Q: How can a nanobody grip a helical surface that mixes greasy side chains with polar groups, which need new partners when they lose their water? The target is an anti-sigma factor antagonist from Streptomycetaceae.

Its sequence is: MVIQGASGYGNGDADGQRFSVSVRPGVETVVVALSGELDHDTAAPLRDALEEAVSSGARRVLADCTGLSFCDSTGLNALLQARLAAEGTGARLELAALQPVVARMFQIAGADEVFRTYESLDEALAQD

The starting nanobody is: EVQLVESGGGLVQAGGSLRLSCVASGITIGMEIGAWYRQPPGNERDWVATIVGDITLYADSVKGRFTVSRDNAKNTLYLQMNSLEPEDTATYYCWDFSAAIWGQGTLVTVSS

The predicted pose of the binder on its target:
Amino acid sequence: MVIQGASGYGNGDADGQRFSVSVRPGVETVVVALSGELDHDTAAPLRDALEEAVSSGARRVLADCTGLSFCDSTGLNALLQARLAAEGTGARLELAALQPVVARMFQIAGADEVFRTYESLDEALAQD
Amino acid sequence: EVQLVESGGGLVQAGGSLRLSCVASGITIGMEIGAWYRQPPGNERDWVATIVGDITLYADSVKGRFTVSRDNAKNTLYLQMNSLEPEDTATYYCWDFSAAIWGQGTLVTVSS
């Protein structure tokens, strides 16, 4: 058993987590909420959550990026690889609520042309 | 001081090919993500292609005709442009995401 961020270590920073993911399960749509900084060192929880969402039979995986405060080129590559993996099983990976800094980086890289994105999670959930 | 220098532009007939190069200087190998844009005369700068690690992305208007690649040993990003059309006429710019800078551009003119 790995216990990370056991209480008291470094007050608030003791968790050492710069990135976390939480999953809201569903039959057709699984929501994966991203929080923190996504890069090479932190991409494993994202990959794990997306693999589980796809294996659960979800046809749509929706990444809620409200809490995604940072994404560098390695983080973008991890998201692009996850998109390809989902498509390989017939699922779609879509993004919602990108923060302006991350959205700008995605726009310059042309990623906004390959991901379906929504301005808010509510808008994304209103779509079929 | 960091610089990106595009080259390889010129005048070419429709249906022809050109290979653009973007050489980075003043930085170590760091074009982990690099992009090509183009600015047609009198228009805004449009995204053309991006390379992110081992993934390449293309604007719909150039898919199948253009190929982005890089040679990290030479600090160089490439754009191979085939089956050129007059609508591809533009100044082509490269962008390096690690340094967050543009090059000065290289003009491509495709005549019919």
């Amino acid at each position: 058993m790995v216990i990370q961020g056991a209480s008291g270590y470094g007050n608030g920073d003791a968790d050492g987590q710069r990135f976390s993911v939480s999953v809201r399960p569903g039959v057709e749509t699984v929501v994966v909420a991203l929080s923190g900084e996504l890069d090479h060192d932190t991409a494993a929880p994202l990959r794990d959550a997306l693999e589980e969402a796809v294996s659960s039979g979800a046809r749509r995986v929706l990444a809620d990026c409200t809490g995604l405060s940072f994404c560098d080129s390695t983080g973008l590559n991890a998201l692009l690889q996850a998109r390809l993996a989902a498509e390989g099983t017939g699922a779609r990976l879509e993004l919602a609520a990108l923060q302006p800094v991350v959205a700008r980086m995605f726009q310059i890289a042309g990623a906004d042309e390959v991901f379906r994105t929504y301005e808010s999670l509510d808008e994304a959930l209103a779509q079929d | 001081e960091v610089q990106l220098v595009e080259s390889g532009g010129g005048l070419v007939q429709a249906g022809g090919s050109l290979r653009l190069s973007c050489v980075a200087s003043g930085i170590t190998i760091g074009m982990e993500i690099g992009a090509w844009y183009r600015q047609p005369p009198g228009n805004e700068r449009d995204w053309v292609a991006t390379i992110v690690g081992d993934i390449t992305l293309y604007a719909d208007s150039v898919k199948g005709r253009f190929t982005v690649s890089r040679d990290n040993a030479k600090n160089t990003l490439y754009l191979q442009m085939n089956s050129l059309e007059p609508e591809d006429t533009a100044t082509y710019y490269c962008w390096d995401f690690s340094a967050a800078i543009w090059g000065q551009g290289t003009l491509v003119t495709v005549s019919s």

A: It has to combine packing with hydrogen bonds. All structures and binding outcomes here are computed, not measured. Numbering runs sequentially along each chain, without an antibody scheme. Initially, the binder's CDR1 meets target S73, CDR2 reaches target N77, L80, Q81 and A109, and CDR3 and the framework gather around target I108 and A109.

Q: With E32V, V52F, G53R and F97I, does the binder become less sticky?

A: Yes, far less sticky, by prediction. The mutant removes E32, which hydrogen-bonds to target S73, and adds bulk near target N77. No reliable pose emerges, so the cause stays open.

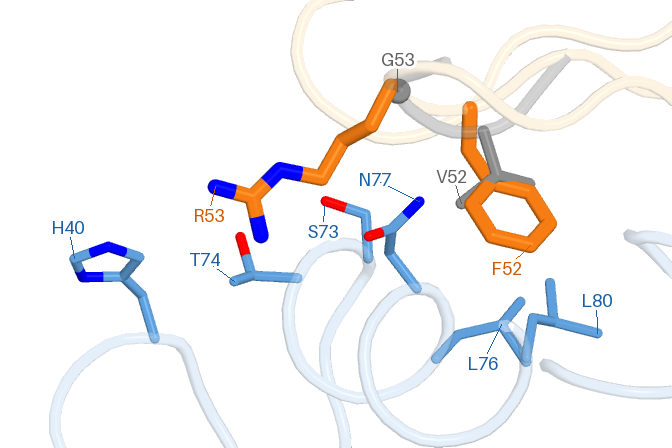
V52F and G53R are laid onto the earlier pose near target S73, N77 and L80, with old side chains gray, new ones orange and target residues blue. Dashes in these pictures mark polar contacts in a single prediction; the text follows the consensus of the predictions, so the two can differ.

Q: Do E32D, I33F, I55T and F97P reduce affinity?

A: Yes, they reduce predicted affinity. F33 reaches target M105 and A109, and T55 hydrogen-bonds to target N77 and Q81. However, positions 32, 52 and 54 lose their hydrogen bonds and position 97 its packing, which may outweigh those gains.

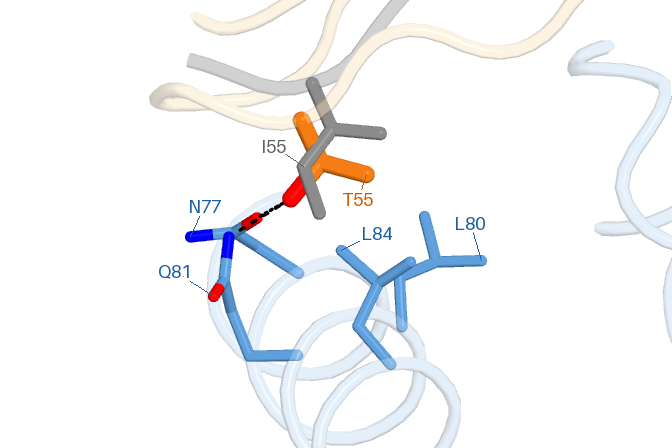
I55T is shown with target N77, L80, Q81 and L84.

Q: Is binding preserved, improved or reduced following E32D, A35P, G53S and F97R?

A: Greatly reduced in the prediction, with no dependable pose. Proline might distort the binder's strand, and arginine puts charge where F97 meets hydrophobic target I108 and A109, but neither is tested alone.

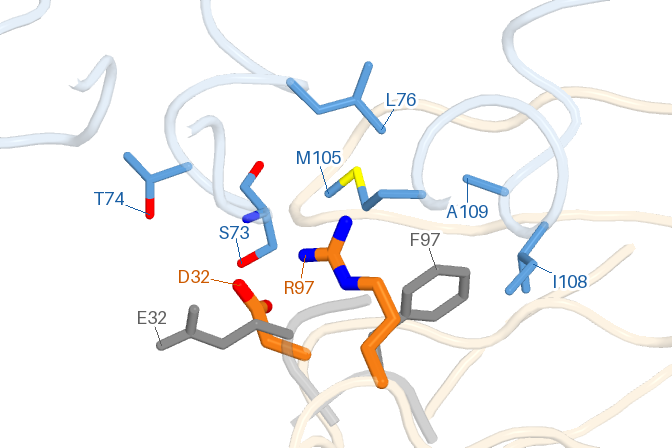
F97R and E32D are overlaid on the earlier pose near target S73, I108 and A109.

Q: Is T50V with G53L a favourable change?

A: No, it is predicted to be unfavourable. L53 rests against target N77, but V50 lacks the hydroxyl that bonds T50 to the backbone of target A109. Binder W47 and F97 also lose packing there.

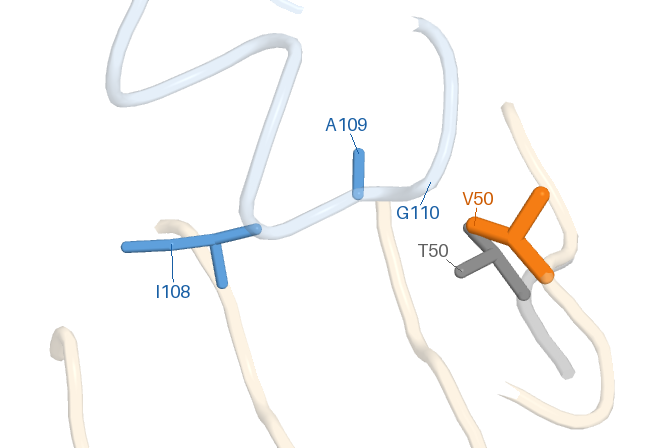
T50V is shown beside target I108, A109 and G110.

Q: With I33N and T50L, does the binder become less sticky?

A: Yes, it is modelled as much less sticky, and its placement is uncertain. The T50 hydroxyl goes again, while a polar amide replaces the hydrocarbon against target S73. Either could matter.

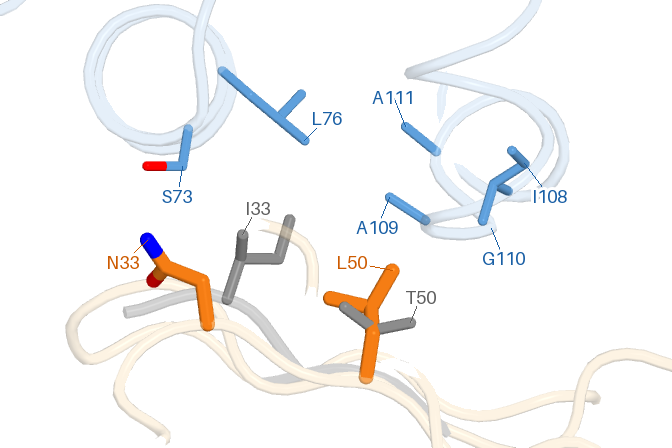
T50L and I33N are laid onto the earlier pose near target S73, L76 and A109.

Q: Do T50F and F97M reduce affinity?

A: Yes, computed affinity falls sharply, leaving no trustworthy pose. Both original residues touch target A109, and a ring may be too large for the space threonine occupies.

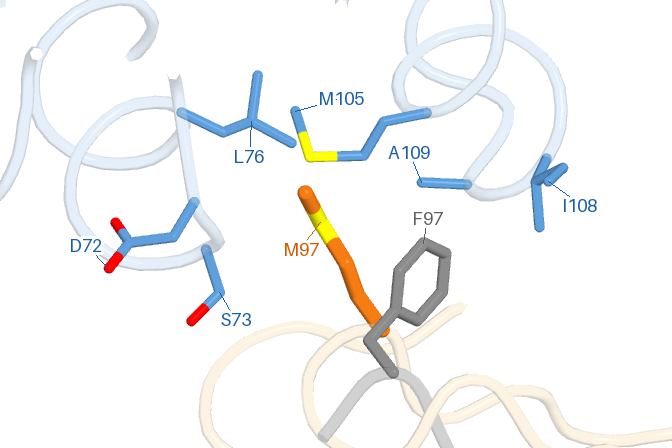
F97M is shown with target M105, I108 and A109.

Q: Is binding preserved, improved or reduced following G53L alone?

A: Greatly improved, by prediction, making this the best design so far. Glycine only grazes target N77, whereas leucine packs against it and may also restrain the loop. This points to T50V as the liability in the earlier pair.

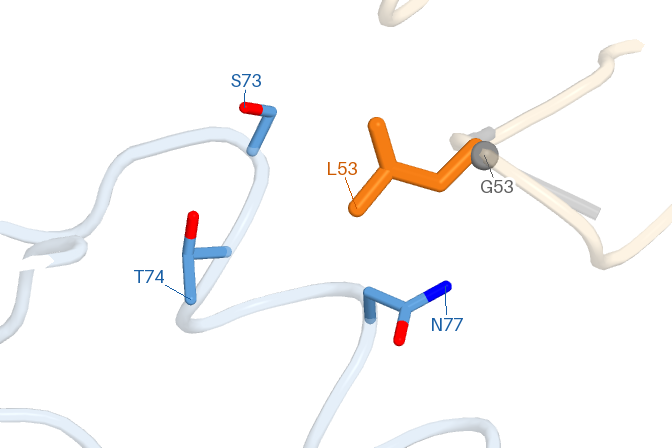
G53L is shown with target S73, T74 and N77.

Q: With L53 carried forward, is T50M favourable?

A: No, it is predicted to be strongly unfavourable, with no settled pose. Methionine is longer and cannot replace threonine's hydrogen bond to the backbone of target A109, so both size and chemistry may count.

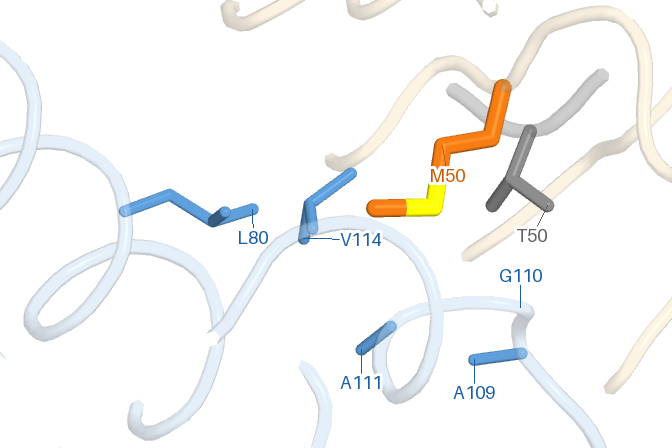
T50M is shown near target L80, A109 and V114.

Q: With V52F, D54R, I55K and F97S, does the binder become less sticky?

A: Yes, far less in the prediction, and it cannot be placed reliably. Positive charges replace D54, which hydrogen-bonds to target N77 and Q81, and I55, which lies against target L80. The four effects cannot be separated.

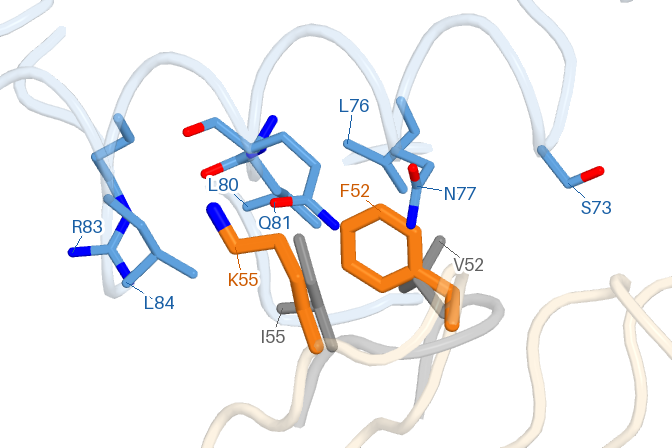
V52F and I55K are overlaid on the earlier pose near target N77, L80 and Q81.

Q: Do I33V, T50K, L53F and F97R reduce affinity?

A: Yes, predicted affinity drops steeply, without a credible pose. Two long, charged side chains replace residues touching target A109, plausibly a poor match for that nonpolar spot.

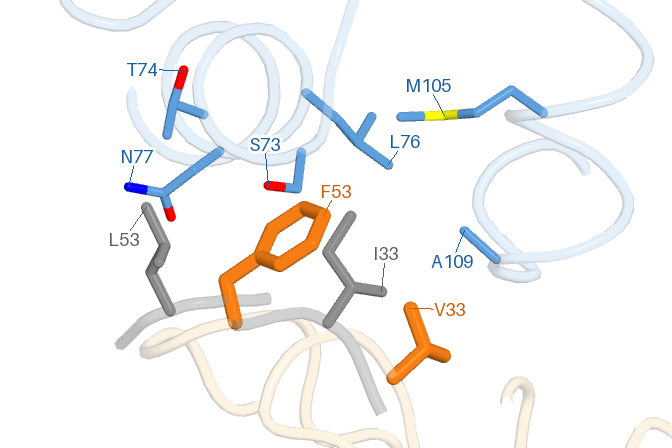
L53F and I33V are shown with target S73, N77 and M105.

Q: Is binding preserved, improved or reduced following M31F and I33L?

A: Improved in the model, and both are kept. L33 adds target A109 to its contact with target S73. Binder Y37 gains packing against target I108 and a hydrogen bond to the backbone of target Q107. F31 makes no lasting contact, though it could contribute indirectly.

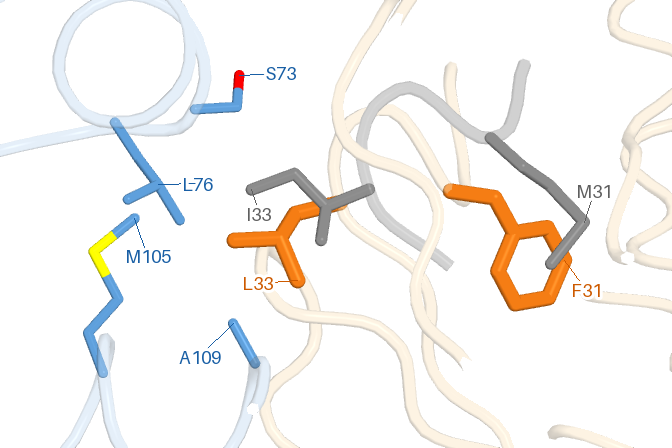
I33L and M31F are shown with target S73, L76, M105 and A109.

Q: Are G30D, F97N, S98D and A100D favourable together?

A: Yes, they are predicted to be favourable, and all join the best design so far. D100 forms a salt bridge with target R104, binder W102 meets target I108, and L33 shifts from target A109 to target L76. These gains may offset N97 only brushing target M105, where F97 packs in the preceding design. D30 and D98 have no stable partner, and no substitution can take sole credit.

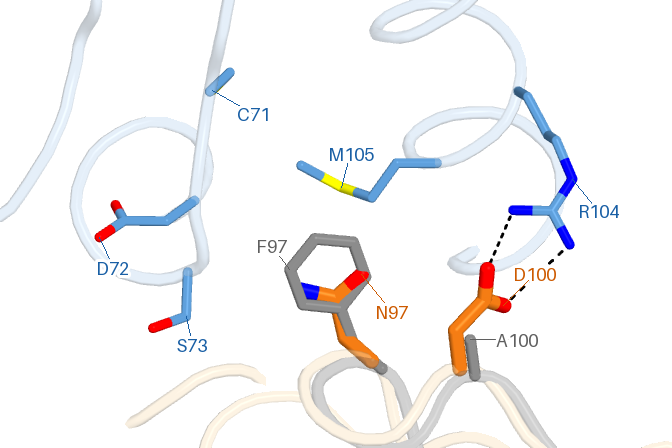
F97N and A100D are shown with target S73, R104 and M105.

Q: With D54Y, does the binder become less sticky?

A: Yes, it is expected to be less sticky. Aspartate accepts hydrogen bonds from the amides of target N77 and Q81, while tyrosine merely skims the former. Losing both bonds probably explains the decline.

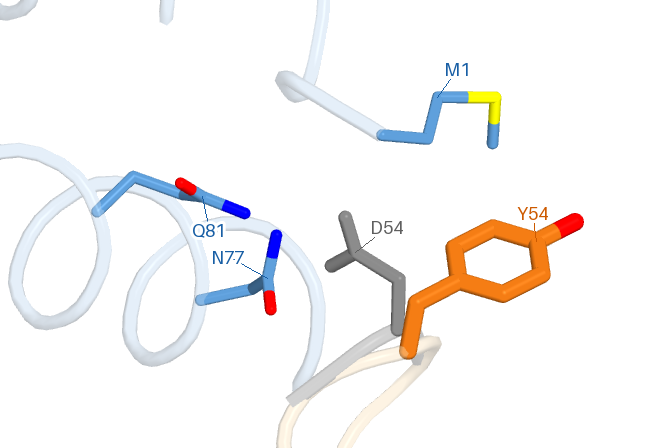
D54Y is shown beside target N77 and Q81.

Q: Do L53I and W95E reduce affinity?

A: Yes, they reduce modelled affinity. I53 adds contact with target T74, but E95 sets a carboxylate against hydrophobic target I108, which binder W102 no longer touches. That mismatch is a plausible cause, although other contacts shift too.

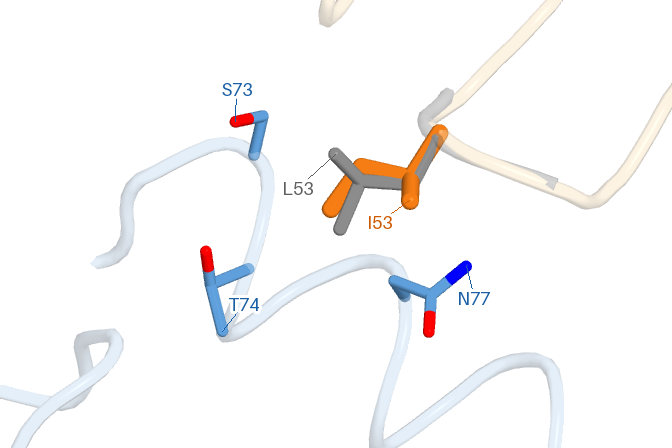
L53I is shown with target S73, T74 and N77.

Q: Is binding preserved, improved or reduced following G34A?

A: Roughly preserved, by prediction, so G34 stays. Neither residue holds a contact with the target. Binder V52 gains packing against target L80, without evident benefit.

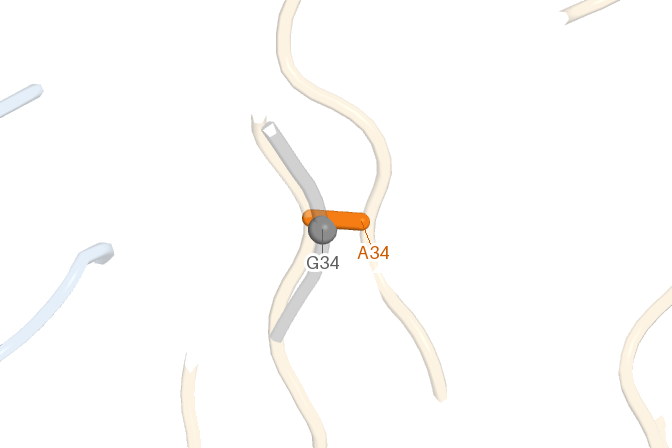
G34A is shown with no target residue close enough to draw.

Q: Is V52S with I55L favourable?

A: No, it is computed to be unfavourable. S52 adds a hydrogen bond to target N77 but gives up valine's packing against target S73, L76 and N77, and D54 loses its bond to that asparagine. L55 reaches target L84, apparently without making up the difference.

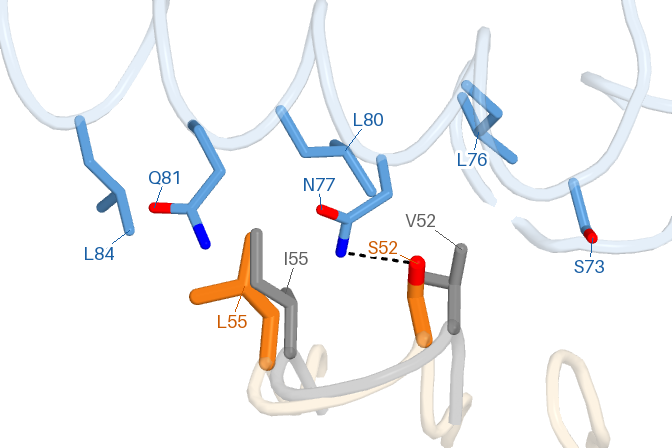
V52S and I55L are shown with target L76, N77, L80 and L84.

Q: With T50D and L53Y, does the binder become less sticky?

A: Yes, far less sticky in the prediction, with no convincing pose. Aspartate may bury a charge beside target A109 where threonine offers a neutral hydroxyl. Tyrosine's share is unknown.

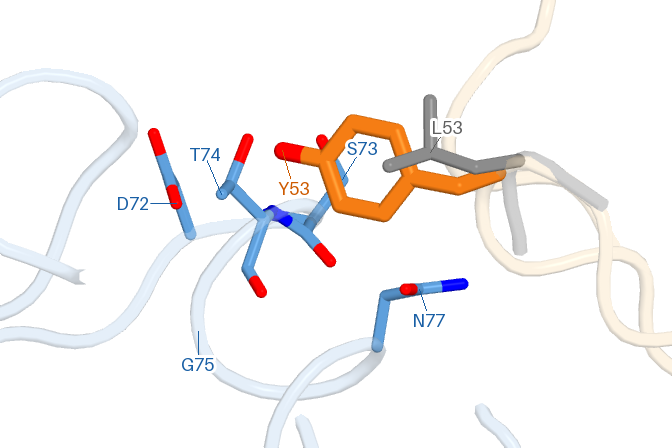
L53Y is laid onto the earlier pose near target S73, T74 and N77.

Q: Does L53F alone reduce affinity?

A: No, predicted affinity stays about the same, and L53 is retained. The ring extends contact from target N77 to target S73 and T74, but V52 and D54 lose their hydrogen bonds to that asparagine. The effects seem to cancel.

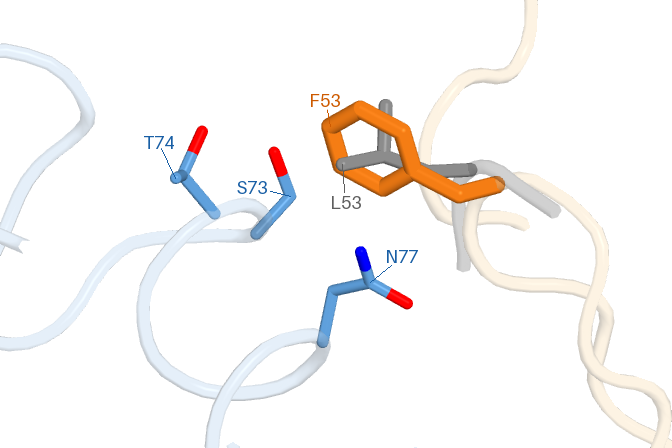
L53F is shown with target S73, T74 and N77.

Q: Which design is best overall?

A: The one carrying G30D, M31F, I33L, G53L, F97N, S98D and A100D. It is predicted to bind far better than the start, with a confidently modelled interface.

Its sequence is: EVQLVESGGGLVQAGGSLRLSCVASGITIDFELGAWYRQPPGNERDWVATIVLDITLYADSVKGRFTVSRDNAKNTLYLQMNSLEPEDTATYYCWDNDADIWGQGTLVTVSS

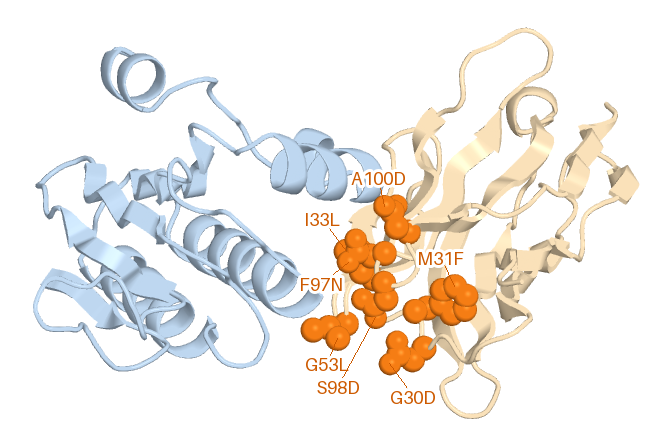
The whole final complex shows the target in pale blue and the binder in pale orange, with side chains that differ from the start as orange spheres.

Q: What does this target want from a binder?

A: The predictions favour a CDR2 that mixes packing with well-placed polar groups. Small, hydroxyl-bearing T50 bonds to the backbone of target A109, and D54 bonds to target N77 and Q81. Position 53 suits a sizeable hydrophobic residue, leucine or phenylalanine, against target N77. Aliphatic L33, V52, I55 and L57 cover the surface around target L76 and L80.

Aromatic Y37, W47, W95 and W102 surround target I108 and A109, while acidic E32 and D100 pair with target S73 and R104, respectively. Support for these comes from contacts or grouped substitutions only.

The predictions argue most directly against replacing T50, since every mutant that does so fares worse, and against trading D54 for tyrosine. More tentatively, they discourage a bulky or polar residue at position 52 and a charge against target I108.